The target is the bacterial large ribosomal subunit protein uL18.

Target sequence: MLKKVSKNTNRQGRHQRVRNKITGTSQRPRLNVYRSLNHIYAQVIDDVAGITLVAASTLDEAIKSQVEASGNQDAAKLVGELVGKRALEKGVSTVTFDRGGYIYHGRVKALADGAREAGLKF

Starting minibinder sequence: SEEERRRRIGEEIIDRLEMVAEMINDMLREIVRRHGGDEELKRLKAIFVRRADEFFRELDEALEEGDFERAKREVRSFILYLIYMLLIVLLLQ

Computed backbone of the complex, before any changes:
Amino acid sequence: MLKKVSKNTNRQGRHQRVRNKITGTSQRPRLNVYRSLNHIYAQVIDDVAGITLVAASTLDEAIKSQVEASGNQDAAKLVGELVGKRALEKGVSTVTFDRGGYIYHGRVKALADGAREAGLKF
Amino acid sequence: SEEERRRRIGEEIIDRLEMVAEMINDMLREIVRRHGGDEELKRLKAIFVRRADEFFRELDEALEEGDFERAKREVRSFILYLIYMLLIVLLLQ
Repeated sequence: MLKKVSKNTNRQGRHQRVRNKITGTSQRPRLNVYRSLNHIYAQVIDDVAGITLVAASTLDEAIKSQVEASGNQDAAKLVGELVGKRALEKGVSTVTFDRGGYIYHGRVKALADGAREAGLKF
Repeated sequence: SEEERRRRIGEEIIDRLEMVAEMINDMLREIVRRHGGDEELKRLKAIFVRRADEFFRELDEALEEGDFERAKREVRSFILYLIYMLLIVLLLQ
């Protein structure tokens, strides 16, 4: 039975943290995925330092010039390949993949496949 | 041929199932955000994503093995689950 949810206050007593958050370090940064209707974005993040080491997306000119549409699996694979190449250029070869709460299929899976083909391990 | 037609229909069904599943997932994400990141709603979303992951993996395996009876059962079960989850999400709106 669904309980009524009020504004985020202390009315329910306490909030319990769910321990399933994926974090990245300098030795094994986090490859994060964000997906919109027409675009897909990847970032390699050092969560300890609070910085993004590299990024790629279907908005990059390098990818726009290769695809007719940005919302498909072919474009997502290219994003994966590009972010992977950029990560390797920065000396990053091993990452922890964070699919951003998306189902592991379609564009998200294609991005992961492209990153692996570029040489990232995860 | 009849084999080619059946293959194209199967691919269309998979594409539609993914579309509906991600639509429900996006709705769950919005519901969680509206309710301040409520932990029970986050768990509901996580359960949905895990079930969808399992379905697509099992379907891919069944099709690779040529086990079309298993594939049909998986699709039927997942469709009913998607309908149930869509009703839940609409009630939570």

All structures and binding outcomes described here are computed predictions, and none has been measured.

## Mutant 1: D53E/V75A

With D53E/V75A, predicted affinity is higher than for the starting sequence. On binder helix 2, Asp53 forms a salt bridge with target Arg99 and a hydrogen bond to the backbone of target Tyr104. Glu53 keeps both and also rests against target Ile103 and Tyr104, while binder Val49 gains contact with the same isoleucine. The extra methylene plausibly improves packing without sacrificing charge. Binder position 75, on helix 3, has no lasting target contact before or after, but its contribution cannot be separated. This mutant becomes the parent sequence.

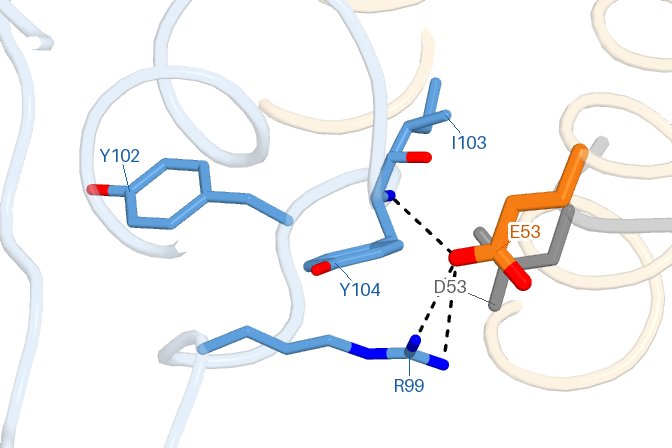
D53E beside target Arg99, Tyr102, Ile103 and Tyr104, with the old side chain gray, the new one orange and target residues blue. Here and below, any dashes link polar atoms that lie close in one sampled model; some don't hold up in repeat predictions, and the text doesn't count them.

## Mutant 2: E11Q/E18D

Computed binding goes up with E11Q/E18D, both on binder helix 1. The shorter Asp18 hydrogen-bonds to target His105, whereas Glu18 reaches the backbone of target Gly106. Binder position 11 stays off the interface, and binder Arg29 loses its packing against target Tyr102. The new hydrogen bond or the removal of a negative charge could be responsible; the contacts do not settle which. Both substitutions enter the parent sequence.

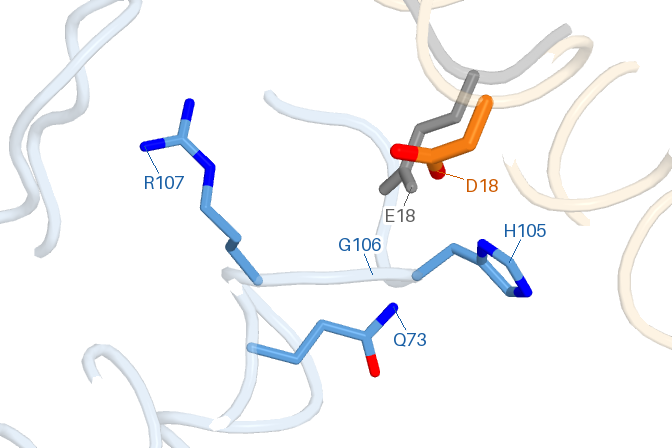
E18D with target Gln73, His105, Gly106 and Arg107.

## Mutant 3: A21V/A52V

The A21V/A52V mutant is far less likely to bind, by the model. In the parent sequence, Ala52 on helix 2 lies against target Ile103, and Ala21 on helix 1 grazes it. The mutant cannot be placed reliably on the target. Branched valines may crowd the space this isoleucine occupies, although either substitution could be at fault. Neither is kept.

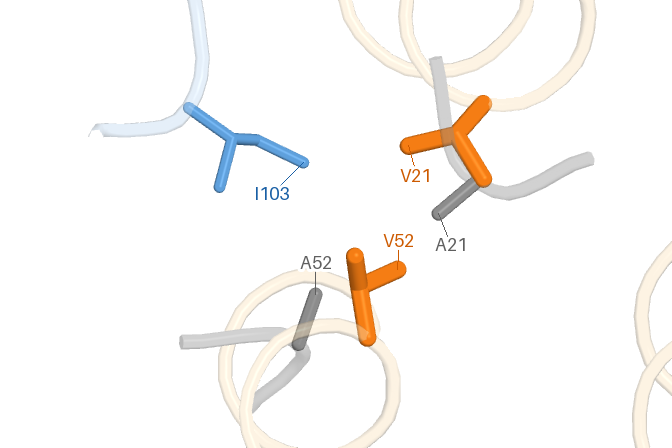
A21V/A52V with target Ile103.

## Mutant 4: D18N

D18N makes predicted affinity much lower and is discarded. Binder Asp18 hydrogen-bonds to target His105, but Asn18 yields no dependable bound structure. Because the amide is nearly the same size as the acid and can still form hydrogen bonds, the lost negative charge is the likely cause, which is reasonable on such an arginine-rich target.

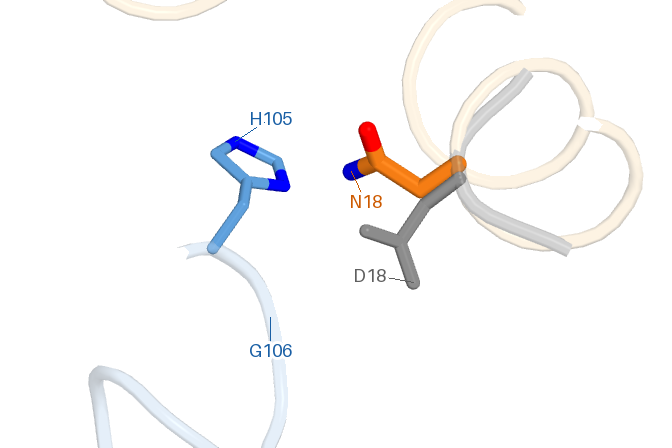
D18N laid onto the parent pose, with target His105 and Gly106.

## Mutant 5: E53H

With E53H, computed binding goes down sharply. Binder Glu53 pairs with target Arg99, contacts target Ile103 and Tyr104, and hydrogen-bonds to the latter's backbone. His53 only brushes that tyrosine, the binder shifts, and its Glu22 loses contact with target Ile103. A mostly neutral ring apparently cannot replace a flexible acid here. The parent sequence keeps Glu53.

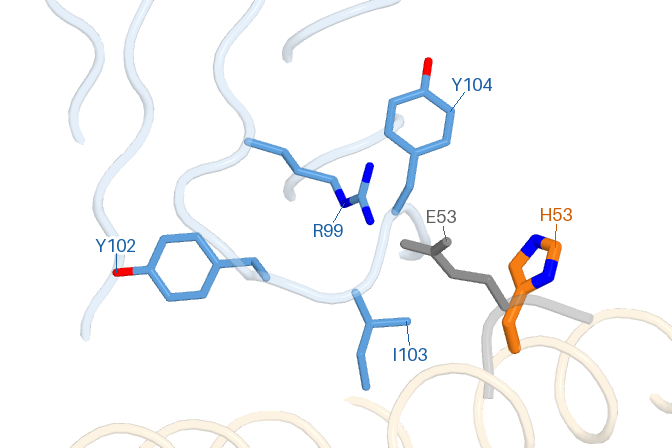
E53H with target Arg99, Tyr102, Ile103 and Tyr104.

## Mutant 6: I14H/K45L

Predicted affinity is far lower for I14H/K45L, which is not carried forward. Binder Ile14, on helix 1, makes marginal contact with target His105, while binder Lys45, on helix 2, hydrogen-bonds to the backbone of target Gly101. No trustworthy complex emerges for the mutant. Leucine's side chain cannot donate that hydrogen bond, which may explain the loss, but the more polar residue at binder position 14 could also contribute.

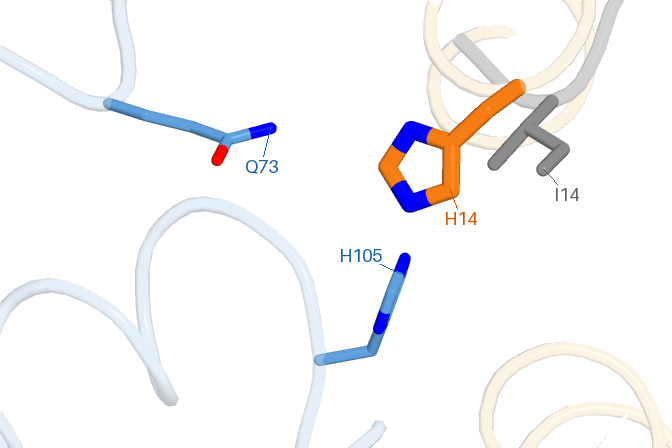
I14H with target Gln73 and His105.

## Mutant 7: E22A/F56E

By the model, E22A/F56E is much less likely to bind. Glu22, on binder helix 1, forms a salt bridge with target Arg35 and lies against both it and target Ile103. Phe56, on binder helix 2, covers target Ile103 and His105. The mutant's placement is uncertain. Removing an ion pair and putting a charge beside a hydrophobic side chain could each be costly. The parent sequence stands.

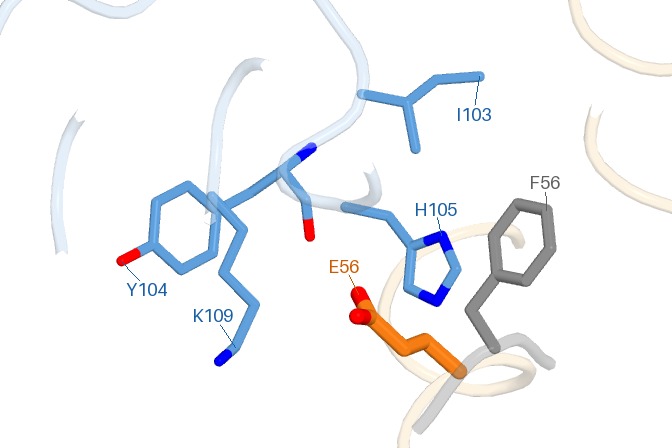
F56E laid onto the parent pose, with target Ile103, Tyr104, His105 and Lys109.

## Mutant 8: E53I/E64D

Computed binding falls steeply for E53I/E64D, and both substitutions are dropped. No reliable binding geometry is found. An isoleucine side chain can reproduce neither the salt bridge from binder Glu53 to target Arg99 nor its hydrogen bond to the backbone of target Tyr104. Binder Glu64, further along helix 2, has no persistent target contact, so E53I is the more probable cause.

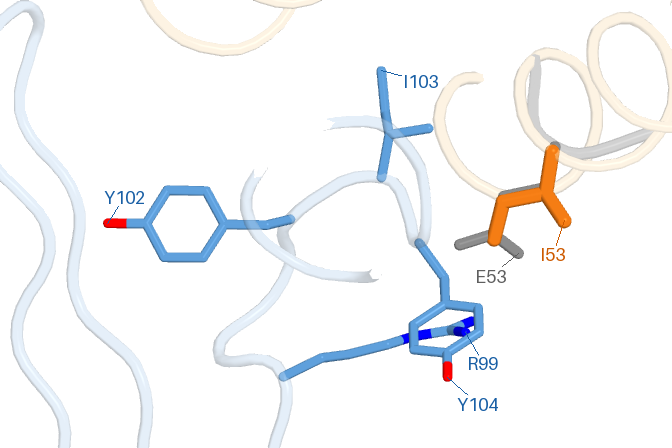
E53I laid onto the parent pose, with target Arg99, Tyr102, Ile103 and Tyr104.

## Mutant 9: D26Y/R29L

D26Y/R29L has much lower predicted affinity than the parent sequence. On binder helix 1, Asp26 forms a salt bridge with target Arg35, and Arg29 lightly touches target Tyr102. Neither replacement holds a target contact, the binder moves, and its Asp18 loses the hydrogen bond to target His105. Loss of the ion pair is a plausible cause, although the leucine's effect is not isolated. Neither substitution is retained.

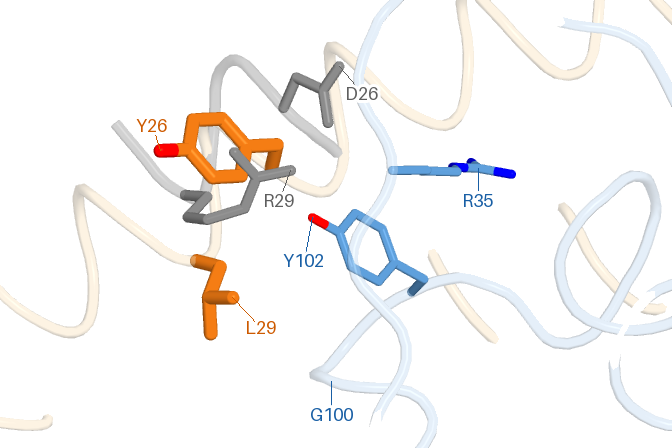
D26Y/R29L with target Arg35, Gly100 and Tyr102.

## Mutant 10: F56K

F56K leaves the design far less likely to bind, by the model. The ring of binder Phe56 lies against target Ile103 and His105, whereas Lys56 gives no well-defined complex. This single substitution suggests that the site needs a broad nonpolar face, and a positive charge may also be unwelcome near the target's arginines. Phe56 stays in the parent sequence.

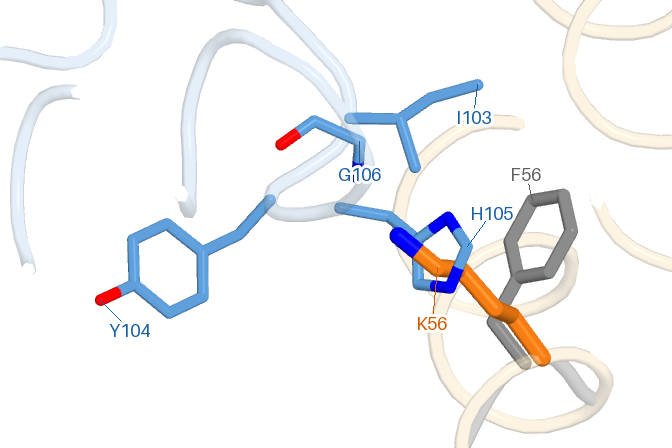
F56K laid onto the parent pose, with target Ile103, Tyr104, His105 and Gly106.

## Mutant 11: D18E/M27A

Predicted affinity is essentially unchanged by D18E/M27A, so the parent sequence remains as it is. Binder position 18 trades its hydrogen bond to target His105 for packing and a backbone hydrogen bond at target Gly106, and binder Arg29 settles against target Tyr102 again. Position 27, on binder helix 1, has no stable target contact in either form. Unless M27A masks a difference, either acid seems to serve at binder position 18, which cautions against crediting E18D alone for the gain in mutant 2.

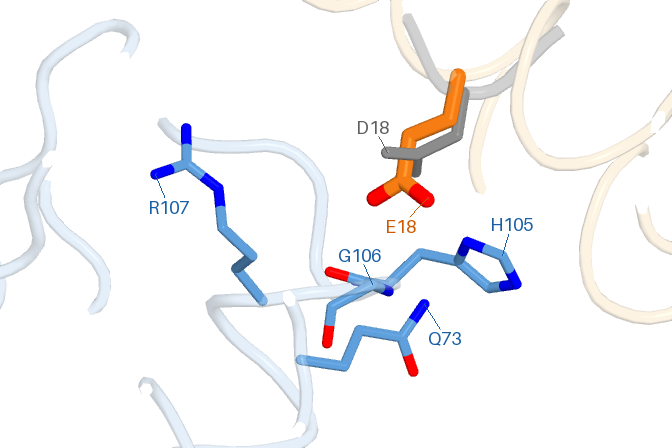
D18E with target Gln73, His105, Gly106 and Arg107.

## Mutant 12: D15R/V49F

With D15R/V49F, computed binding goes down greatly, and the pair is set aside. Binder Asp15, on helix 1, is just within reach of target Gln73, and binder Val49, on helix 2, sits against target Ile103. The model finds no convincing arrangement for the mutant. Phenylalanine may be too bulky for the valine's space, and the charge reversal may repel the basic target, but these effects cannot be distinguished.

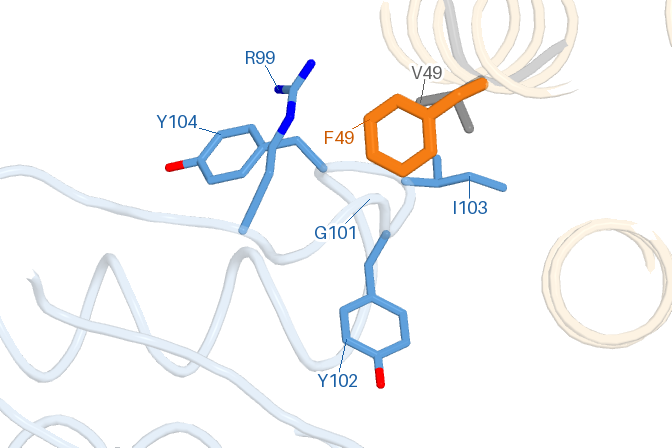
V49F laid onto the parent pose, with target Arg99, Gly101, Tyr102, Ile103 and Tyr104.

## Mutant 13: R29K/F56M

For R29K/F56M, predicted affinity is much lower. Binder Lys29 turns a glancing contact with target Tyr102 into a hydrogen bond. Binder Met56, however, keeps only the phenylalanine's contact with target His105 and loses target Ile103. The binder is displaced, and its Asp18 no longer bonds to that histidine. The new hydrogen bond apparently fails to offset the missing aromatic surface, though neither substitution is tested alone. Both are rejected.

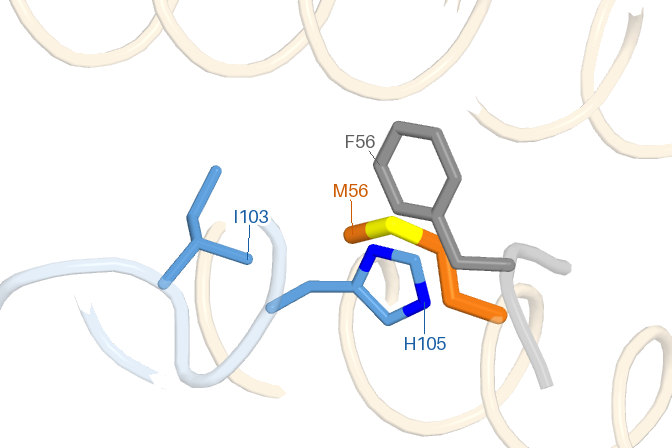
F56M with target Ile103 and His105.

## Mutant 14: D18N/E53Q

The model rates D18N/E53Q far less likely to bind, and the parent sequence keeps both acids. Binder Asn18 here preserves the hydrogen bond to target His105. Binder Gln53 still contacts target Ile103 and bonds to the backbone of target Tyr104, but loses packing against that tyrosine and the salt bridge to target Arg99. Hydrogen bonding without charge thus appears insufficient. Since D18N is very damaging alone, the cost of E53Q is unknown.

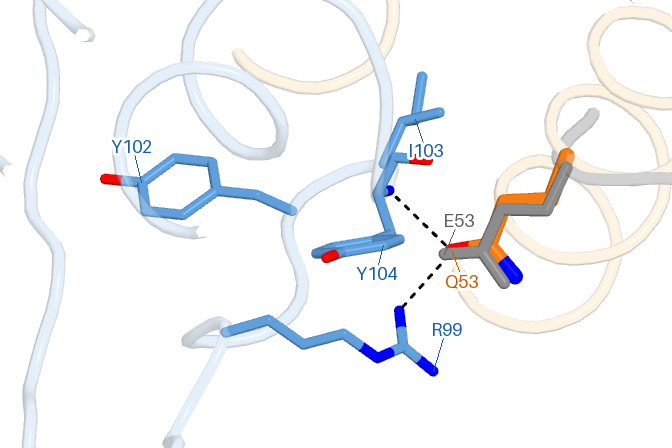
E53Q with target Arg99, Tyr102, Ile103 and Tyr104.

## Mutant 15: E22S/F56T

E22S/F56T sends computed binding far down and is not adopted. The mutant has no credible docked position. Serine lacks the length and charge with which binder Glu22 engages target Arg35, and threonine is probably too small to span target Ile103 and His105 as binder Phe56 does. As in mutant 7, the loss cannot be assigned to one position.

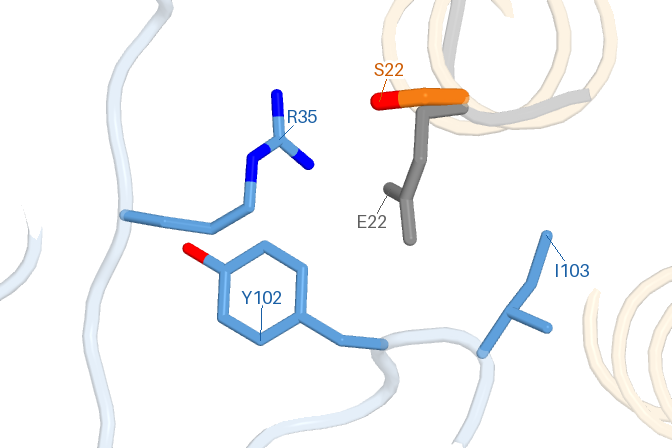
E22S laid onto the parent pose, with target Arg35, Tyr102 and Ile103.

## Mutant 16: I14S/A21V

Predicted affinity is far lower with I14S/A21V, leaving the parent sequence unaltered. Binder Ile14 and Ala21 only skim target His105 and Ile103, respectively, yet the mutant cannot be positioned with confidence. Such light contacts do not explain the result. A21V also occurs in mutant 3, which is consistent with crowding, while serine could weaken the binder's own helix.

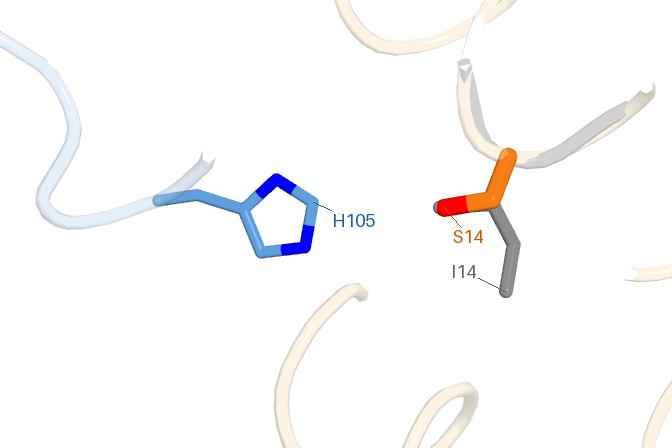
I14S laid onto the parent pose, with target His105.

## Mutant 17: D60P

D60P is much less likely to bind, by the model, and is not kept. Asp60, on binder helix 2, hydrogen-bonds to target His105, whereas Pro60 makes no lasting contact. Binder Glu22 and Phe56 also lose their packing against target Ile103. Proline lacks the backbone amide hydrogen that a helix uses, so local distortion may account for these wider losses.

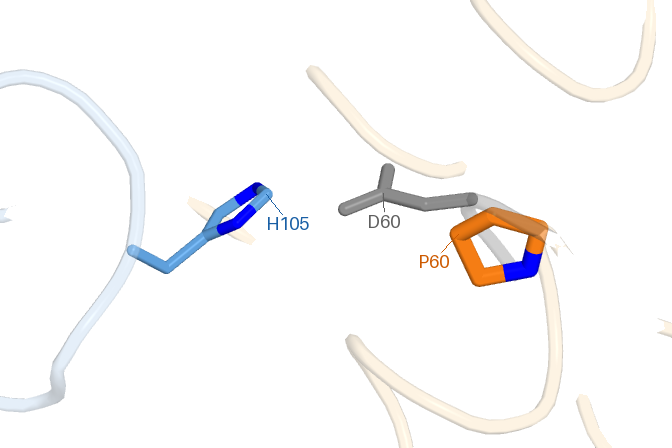
D60P with target His105.

## Mutant 18: N25W

Computed binding drops heavily with N25W. Asn25, on binder helix 1, hydrogen-bonds to the backbone of target Gly101 and rests against target Ile103. Trp25 sustains neither contact, the binder shifts, and its Lys45 also loses a hydrogen bond to that glycine. The large indole probably cannot fit where a compact amide approaches the target backbone. The parent sequence retains Asn25.

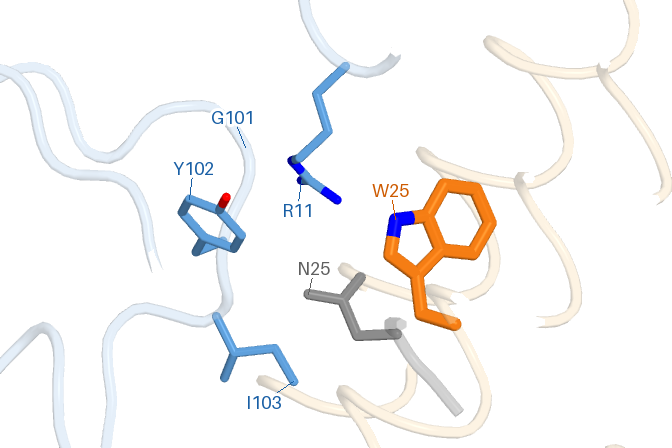
N25W with target Arg11, Gly101, Tyr102 and Ile103.

## Mutant 19: R29M

With R29M, predicted affinity is higher. Binder Arg29 scarcely reaches target Tyr102, whereas Met29 lies against both target Gly101 and Tyr102. Binder Glu22 gains a salt bridge with target Arg107, although it and binder Glu53 lose contact with target Ile103. A flexible, uncharged chain seems to suit this edge of the target loop. Leucine makes no such contact in mutant 9, perhaps because of its branched shape or the accompanying D26Y. R29M is carried forward.

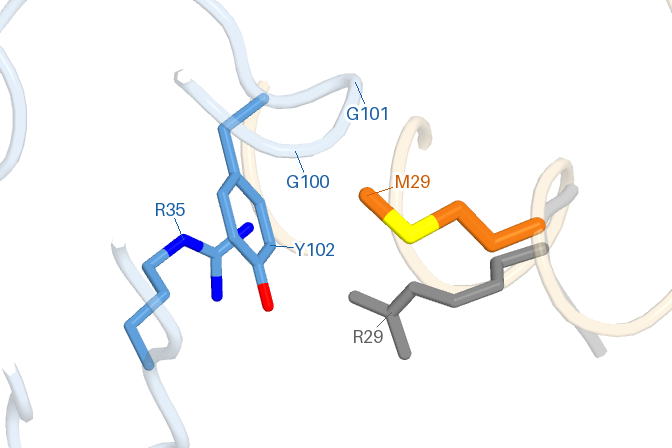
R29M with target Arg35, Gly100, Gly101 and Tyr102.

## Final design and target preferences

The best design is mutant 19, which carries E11Q/E18D/R29M/D53E/V75A relative to the start. Its predicted affinity is far higher than that of the starting sequence, and its interface is modelled with confidence.

Final sequence: SEEERRRRIGQEIIDRLDMVAEMINDMLMEIVRRHGGDEELKRLKAIFVRRAEEFFRELDEALEEGDFERAKREARSFILYLIYMLLIVLLLQ

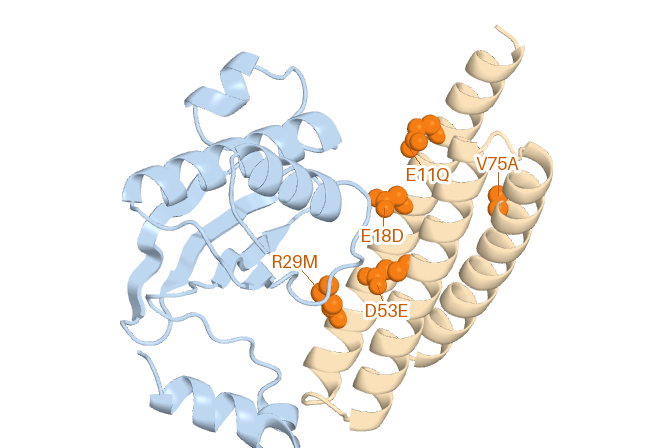
The whole final complex, with the target pale blue, the binder pale orange and side chains that differ from the start as orange spheres.

The predictions favor two binder helices that fit closely around the target loop from Arg99 to Gly106. Target Ile103 is the nonpolar center, met by binder Val49, Ala52 and Phe56, with the aromatic ring also covering target His105. Binder Asn25 and Lys45 supply hydrogen bonds to the backbone of target Gly101, and a flexible nonpolar Met29 adds contact with target Gly101 and Tyr102.

Around this center, the predictions favor acids on the binder: Glu53 for target Arg99, Glu22 for target Arg35 and Arg107, and Asp26 for target Arg35. Binder Asp18 and Asp60 bond to target His105, and binder Asp15 to target Gln73. Glutamate also appears acceptable at binder position 18.

Single substitutions in the binder argue against a neutral amide at 18, a bulky ring at 25, histidine at 53, lysine at 56 and proline at 60. With less certainty, because the substitutions come in pairs, the predictions also disfavor enlarging binder positions 21, 49 or 52, replacing Ile14 or Lys45, exchanging Phe56 for other nonaromatic residues, and removing the acids at 15, 22 or 26.